The starting design is a nanobody (VHH) of 122 residues, modelled against a toxin from Alphaproteobacteria. The target sequence may represent just one domain of that toxin.

Target sequence: MGQFRLTLQAEGDLDRIGAYTLEKWGMDQAIRYLTELDQTFAALAQTTALGKDRTDLRPGLISCSCNRHMIFFRRSGQGDVEILRILHERMDFDRHL

Starting design: EVQLVESGGGLVQPGGSLTLSCAASGFTFSTAFMAWYRQAPGKKRELVAGILHDYITLYMDSVKGRFTISRDNAKNSVYLQMNSLRAEDTAVYYCAATEWDFSRGGEEYYYWGQGTLVTVSS

Residues are numbered sequentially along each chain, not by an antibody scheme. All structures and binding outcomes here are computed by a predictive model, not measured.

The nanobody sits on a mostly helical surface. In its CDR2 loop, Y55 lies against target F4, L6, L14 and F41, and both Y55 and H53 hydrogen-bond to target D38. Binder L52, I56 and L58 cover neighboring helical residues, among them L34 and T35. F33 in CDR1 meets target I31, while framework Y37 and L47 meet target M27. From CDR3, W100, F102, E108 and Y110 line the target stretch from D28 to Q39.

Each step edits the best design so far, called the reference, and is compared with it.

## Step 1: Y55L and L58Y

What happens when a tyrosine and a leucine in CDR2 trade places? Predicted binding is weaker, and the start remains the reference. Binder Y55 gives up the ring that fits a hydrophobic patch and the hydroxyl that can bond to target D38, while position 58 grows bulkier beside target G18, A30 and L34. The model cannot place the variant reliably, and either edit could be responsible.

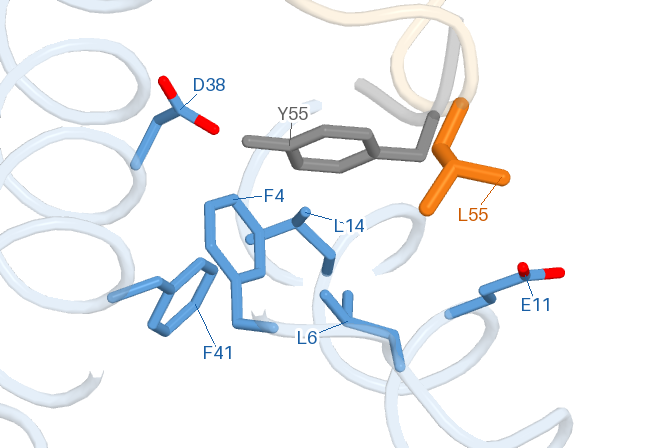
Y55L is shown with the old side chain in gray, the new one in orange, and target residues including F4, L6, D38 and F41 in blue. Here and below, any dashes link polar atoms that lie close in one sampled model; the text goes by what most predictions agree on, which may be fewer bonds.

## Step 2: I56V

Does trimming one carbon from CDR2 residue 56 matter? Predicted binding is essentially unchanged, so the edit is not kept. Isoleucine touches target L14, L34 and D38, whereas valine reaches only L34. Elsewhere, binder L52 gains target L34 and binder F102 loses target T35. A smaller hydrophobic side chain appears adequate here.

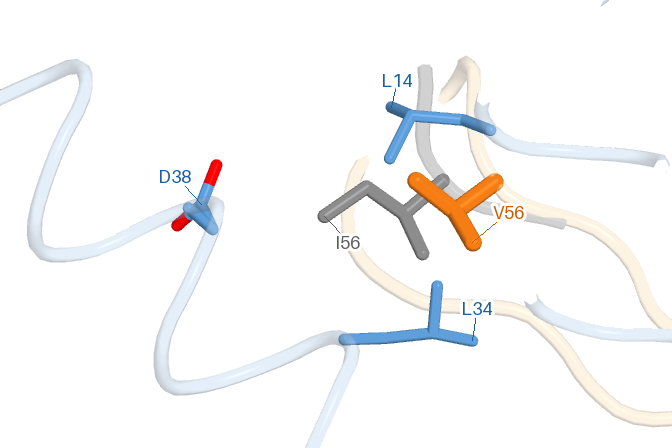
I56V is shown with target L14, L34 and D38.

## Step 3: I56K

How does lysine fare at the same position? This variant is less likely to bind, by the model, and is set aside. No dependable arrangement of the complex emerges. A plausible reason is the cost of burying a charge between target L14 and L34, even with the acidic D38 nearby.

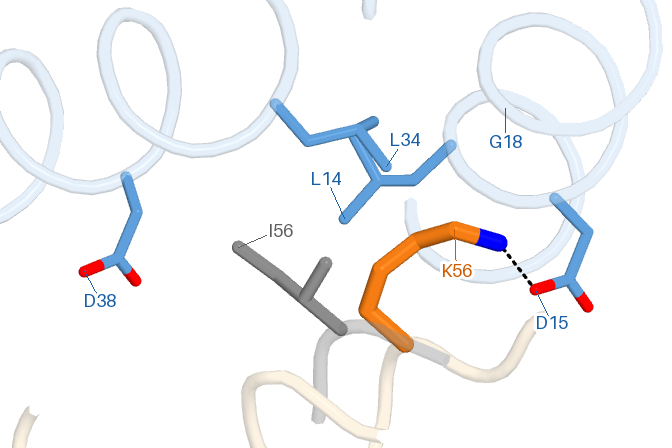
I56K is shown among target L14, D15, G18, L34 and D38.

## Step 4: L52D

What follows when aspartate replaces this CDR2 leucine? Predicted binding is reduced, and the reference stands. Binder L52 rests on target T35 and D38, so the edit probably trades nonpolar contact for repulsion between two acids. The variant's own placement is too uncertain to confirm this.

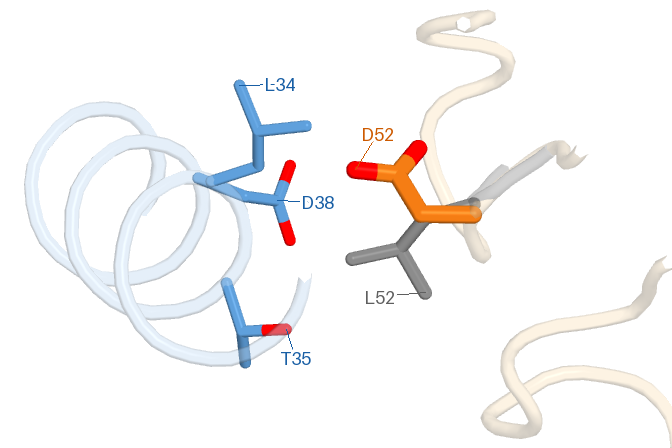
L52D is laid onto the reference pose beside target L34, T35 and D38.

## Step 5: Y55D and F102A

What is the effect of removing an aromatic ring from both CDR2 and CDR3? The result is expected to be a weaker binder and is dropped. It has no trustworthy pose, but aspartate at 55 would face the hydrophobic patch and the like charge of target D38. Alanine would offer less surface than binder F102 to target T35 and Q39. The two effects cannot be separated here.

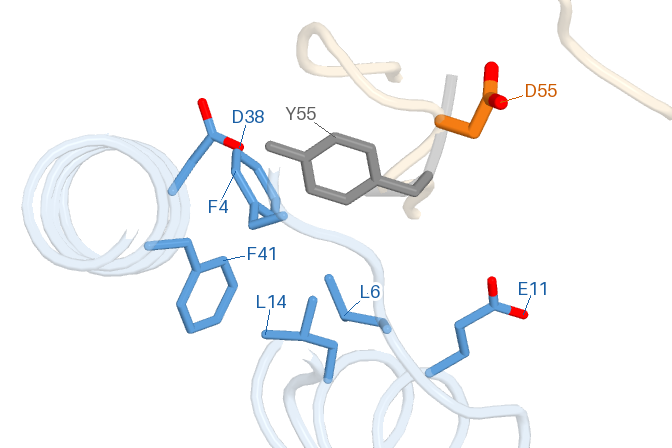
Y55D is shown with target F4, L6, E11, L14, D38 and F41.

## Step 6: L58T and W100D

How does the design respond to threonine in CDR2 and aspartate in CDR3? Predicted binding is weaker, so neither edit carries forward. In the reference, L58 covers target G18, A30 and L34, and W100 lies on target I31 and R32. Both edits remove hydrophobic surface, which may be why the model no longer settles on a complex.

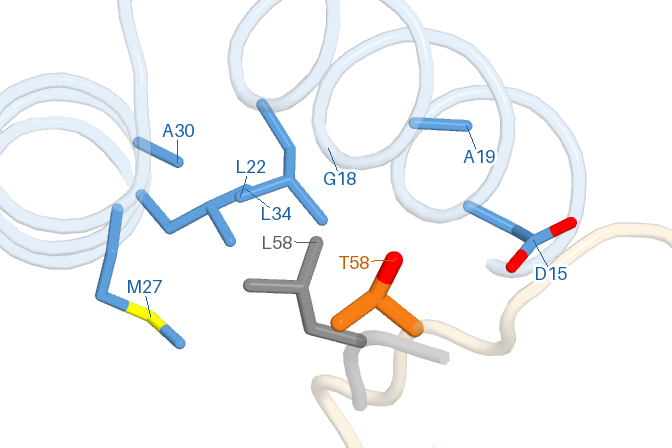
L58T is shown with nearby target residues, including G18, M27, A30 and L34.

## Step 7: F102P

What does a proline do at this CDR3 position? It leaves predicted binding about the same, and the reference keeps F102. The phenylalanine lies against target T35 and Q39, while proline only grazes Q39. Binder I56 also loses touch with target D38. The ring at 102 therefore seems to contribute little.

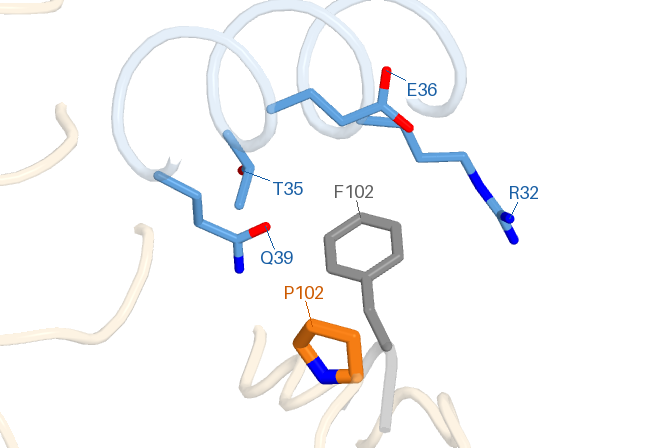
F102P is shown with target R32, T35, E36 and Q39.

## Step 8: F33I and L52H

What comes of pairing isoleucine in CDR1 with histidine in CDR2? By the model, the pair is less likely to bind, and it is discarded. Binder F33 loses the ring that meets target I31, and a polar ring replaces the leucine next to target T35 and D38. The new contacts cannot be read with confidence, and neither edit can be singled out.

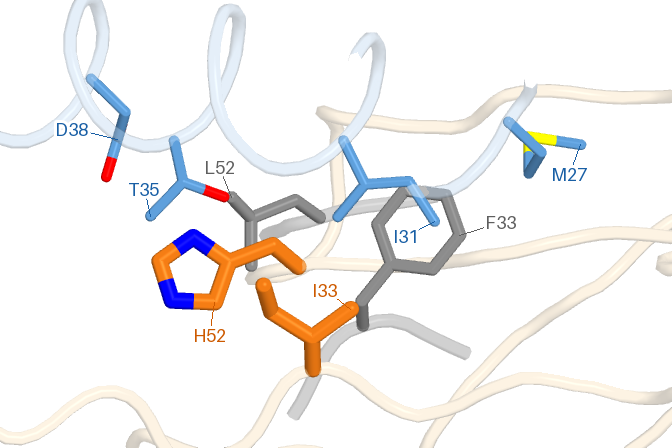
L52H and F33I are shown with target M27, I31, T35 and D38.

## Step 9: I56H and W100E

Where do histidine in CDR2 and glutamate in CDR3 take the design? Predicted binding is reduced, leaving the reference as it is. Histidine may suit target L14 and L34 less well than isoleucine does. Glutamate could in principle pair with target R32, but it lacks tryptophan's broad face for I31 and R32. Without a reliable pose, both explanations are tentative.

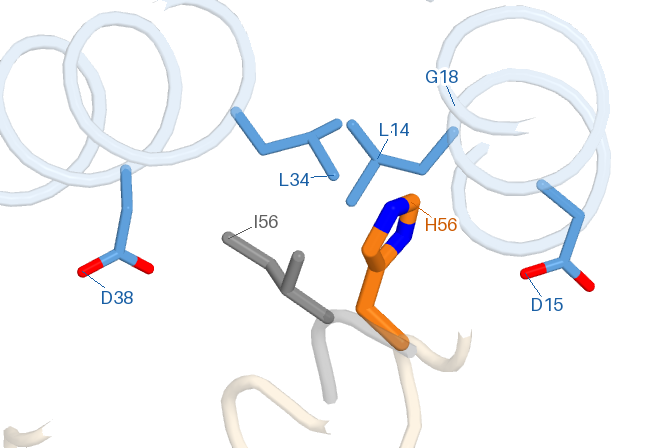
I56H is shown with target L14, D15, G18, L34 and D38.

## Step 10: H53T

What happens when this CDR2 histidine becomes threonine? Predicted binding is improved, and the variant becomes the reference. Histidine hydrogen-bonds to target D38, whereas threonine hardly reaches it, and binder L52 loses its contact with D38 too. These contacts do not explain the gain, though they show that a modelled hydrogen bond can be dispensable.

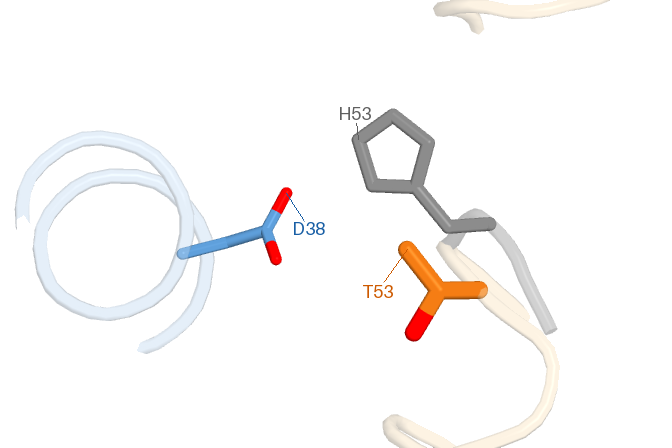
H53T is shown beside target D38.

## Step 11: F33L

How does leucine compare with phenylalanine in CDR1? Predicted binding is far weaker, so F33 stays. In the reference its ring lies against target M27 and I31, and with leucine the model finds no convincing fit. Since leucine is also hydrophobic, the size or flat shape of the ring probably matters.

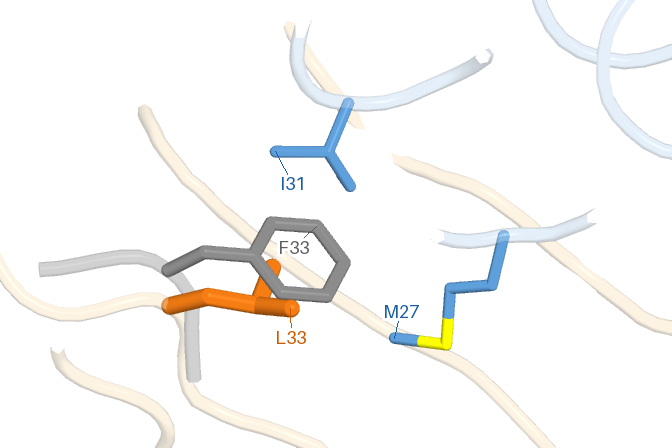
F33L is shown with target M27 and I31.

## Step 12: L52H

What does histidine at CDR2 position 52 do as a single edit? The variant is far less likely to bind, by the model, and is not kept. Leucine rests on target T35, while the histidine variant cannot be positioned reliably. Taken with L52D, this suggests a site that wants a nonpolar side chain. This edit might also be enough to account for step 8.

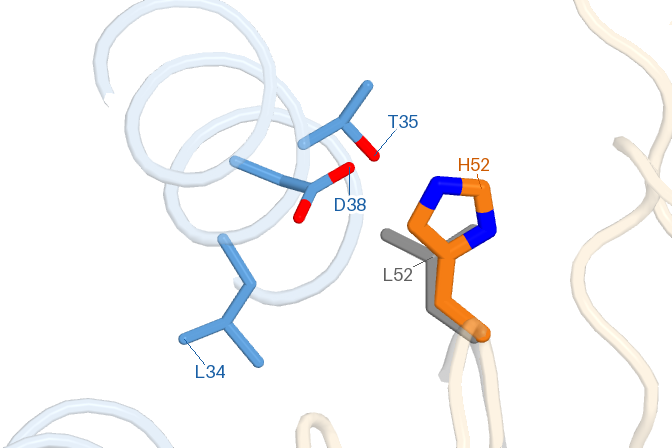
L52H is shown with target L34, T35 and D38.

## Step 13: F102W

Does a larger ring in CDR3 make a difference? Predicted binding holds about level, and the reference is retained. Binder F102 now only brushes target T35 and Q39, and tryptophan merely skims Q39. The extra aromatic surface apparently goes unused.

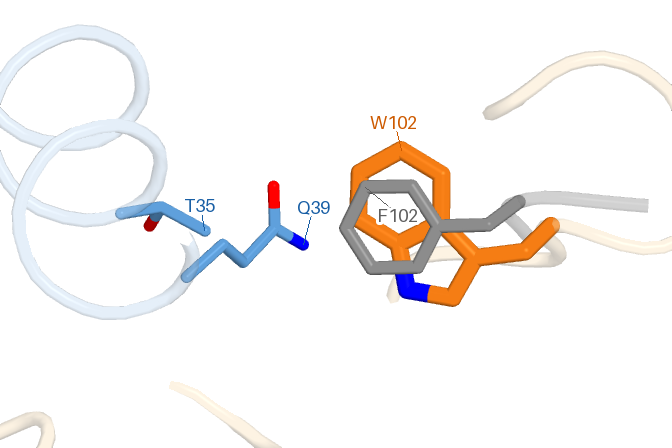
F102W is shown with target T35 and Q39.

## Step 14: T53R and I56Y

What results from enlarging two CDR2 side chains together? Predicted binding is about unchanged, and neither edit is adopted. Where threonine scarcely meets the target, R53 forms a salt bridge with target D38 and lies against F4. Binder Y56 keeps target L14 and L34 but loses D38.

Other contacts shift as well. Binder L52 exchanges target T35 for L34 and D38, and binder L58 gains target M27, while binder F33 and L47 lose target M27 and L22, respectively. The gains and losses may cancel, so a new salt bridge is no guarantee of progress.

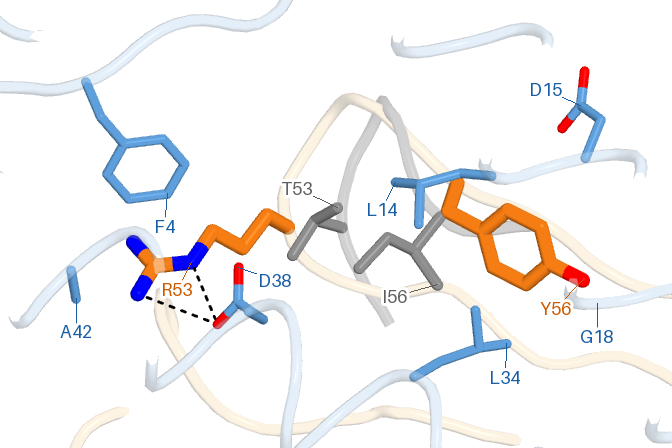
I56Y and T53R are shown with target residues including F4, L14, L34 and D38.

## Step 15: E108L

What happens when a CDR3 glutamate gives way to leucine? The design is expected to be a far stronger binder and becomes the reference, carrying H53T with it. Glutamate forms a salt bridge with target R32 but also sits close to the negative charge of target D28. Leucine instead lies against target D28 and I31. Relief from repulsion, together with added nonpolar contact, probably outweighs the lost salt bridge.

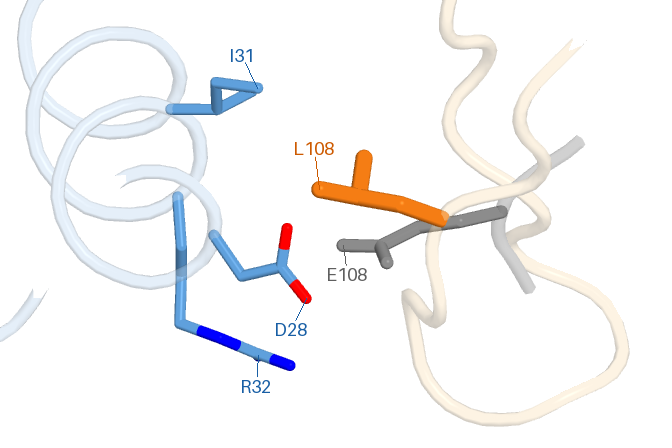
E108L is shown with target D28, I31 and R32.

## Step 16: L52N

How does a neutral amide fare at CDR2 position 52? Predicted binding is greatly reduced, and L52 is retained. Leucine contacts target T35, but asparagine yields no credible complex. Because asparagine is uncharged and near leucine in size, polarity looks like the drawback it shares with aspartate and histidine.

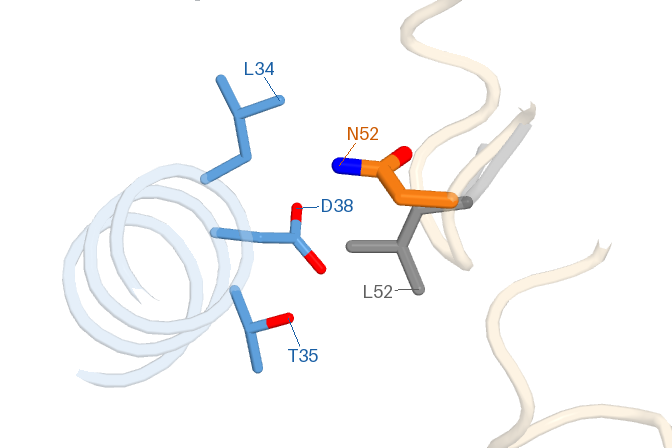
L52N is overlaid on the reference pose with target L34, T35 and D38.

## Step 17: Y55L

What does leucine at CDR2 position 55 do without an accompanying edit? The variant is expected to be a much weaker binder, so Y55 stays. Tyrosine fits against target F4, L6, E11 and D38 and hydrogen-bonds to D38. Leucine makes only glancing contact with target L6, E11 and L14. It seems too short to fill the site and has no hydroxyl, though this step cannot tell which loss matters more.

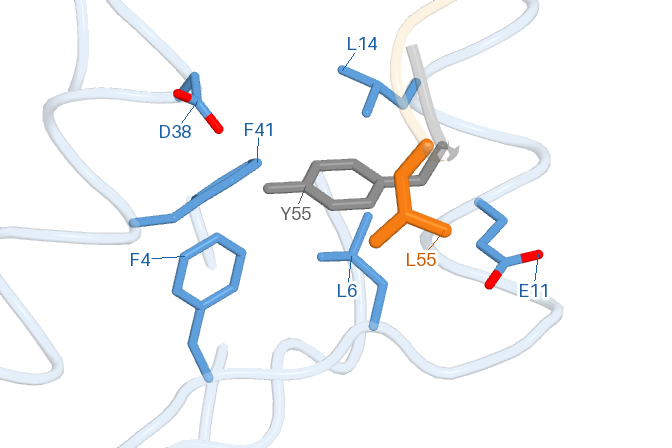
Y55L is shown with target F4, L6, E11, L14, D38 and F41.

## Step 18: W100V and F102L

What follows when two CDR3 aromatics become smaller aliphatic residues? Predicted binding is far stronger, and both edits enter the reference. Binder W100 rests on target R32, whereas V100 meets T35. Binder F102 only grazes target Q39, whereas L102 settles against T35, E36 and Q39. Binder L108 also moves from target I31 to R32. The smaller side chains may let the loop fit the helix more closely, but the credit belongs to the pair.

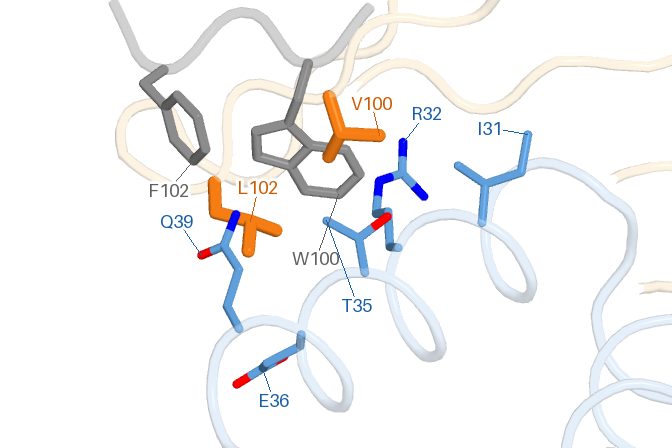
W100V and F102L are shown with target I31, R32, T35, E36 and Q39.

## The final design and what the target wants

The best design overall carries H53T, W100V, F102L and E108L. Its predicted binding is far stronger than that of the start, and its interface is modelled with confidence.

Final design: EVQLVESGGGLVQPGGSLTLSCAASGFTFSTAFMAWYRQAPGKKRELVAGILTDYITLYMDSVKGRFTISRDNAKNSVYLQMNSLRAEDTAVYYCAATEVDLSRGGELYYYWGQGTLVTVSS

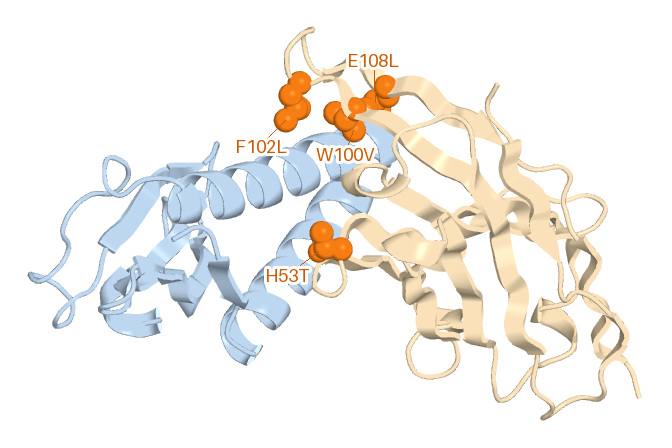
The whole final complex is shown with the target in pale blue, the binder in pale orange, and side chains that differ from the start as orange spheres.

The predictions favor a largely hydrophobic interface built on binder F33, L52 and Y55. They call for an aromatic ring at 33 against target M27 and I31, and a nonpolar leucine at 52 against target T35 and D38. At 55 they favor tyrosine, which reaches target F4, L6 and F41 while hydrogen-bonding to D38.

Binder position 56, facing target L14 and L34, is more forgiving: it accepts valine, or tyrosine alongside T53R. Threonine is favored over histidine at 53, for reasons the contacts leave open. Binder L58 covers target G18, M27 and L34, although it is never tested alone.

In CDR3, the predictions favor modest aliphatic side chains along the target helix: leucine at 108, and valine at 100 together with leucine at 102. Target D28 and R32 still find hydrogen-bond partners, in binder Y110 and the backbone of binder G106, respectively.

The choices to avoid, by the model, are polar residues at binder position 52, leucine in place of the rings at 33 and 55, lysine at 56, and glutamate at 108 beside target D28. Acidic residues at binder positions 55 and 100 are also suspect, though that evidence comes only from paired edits.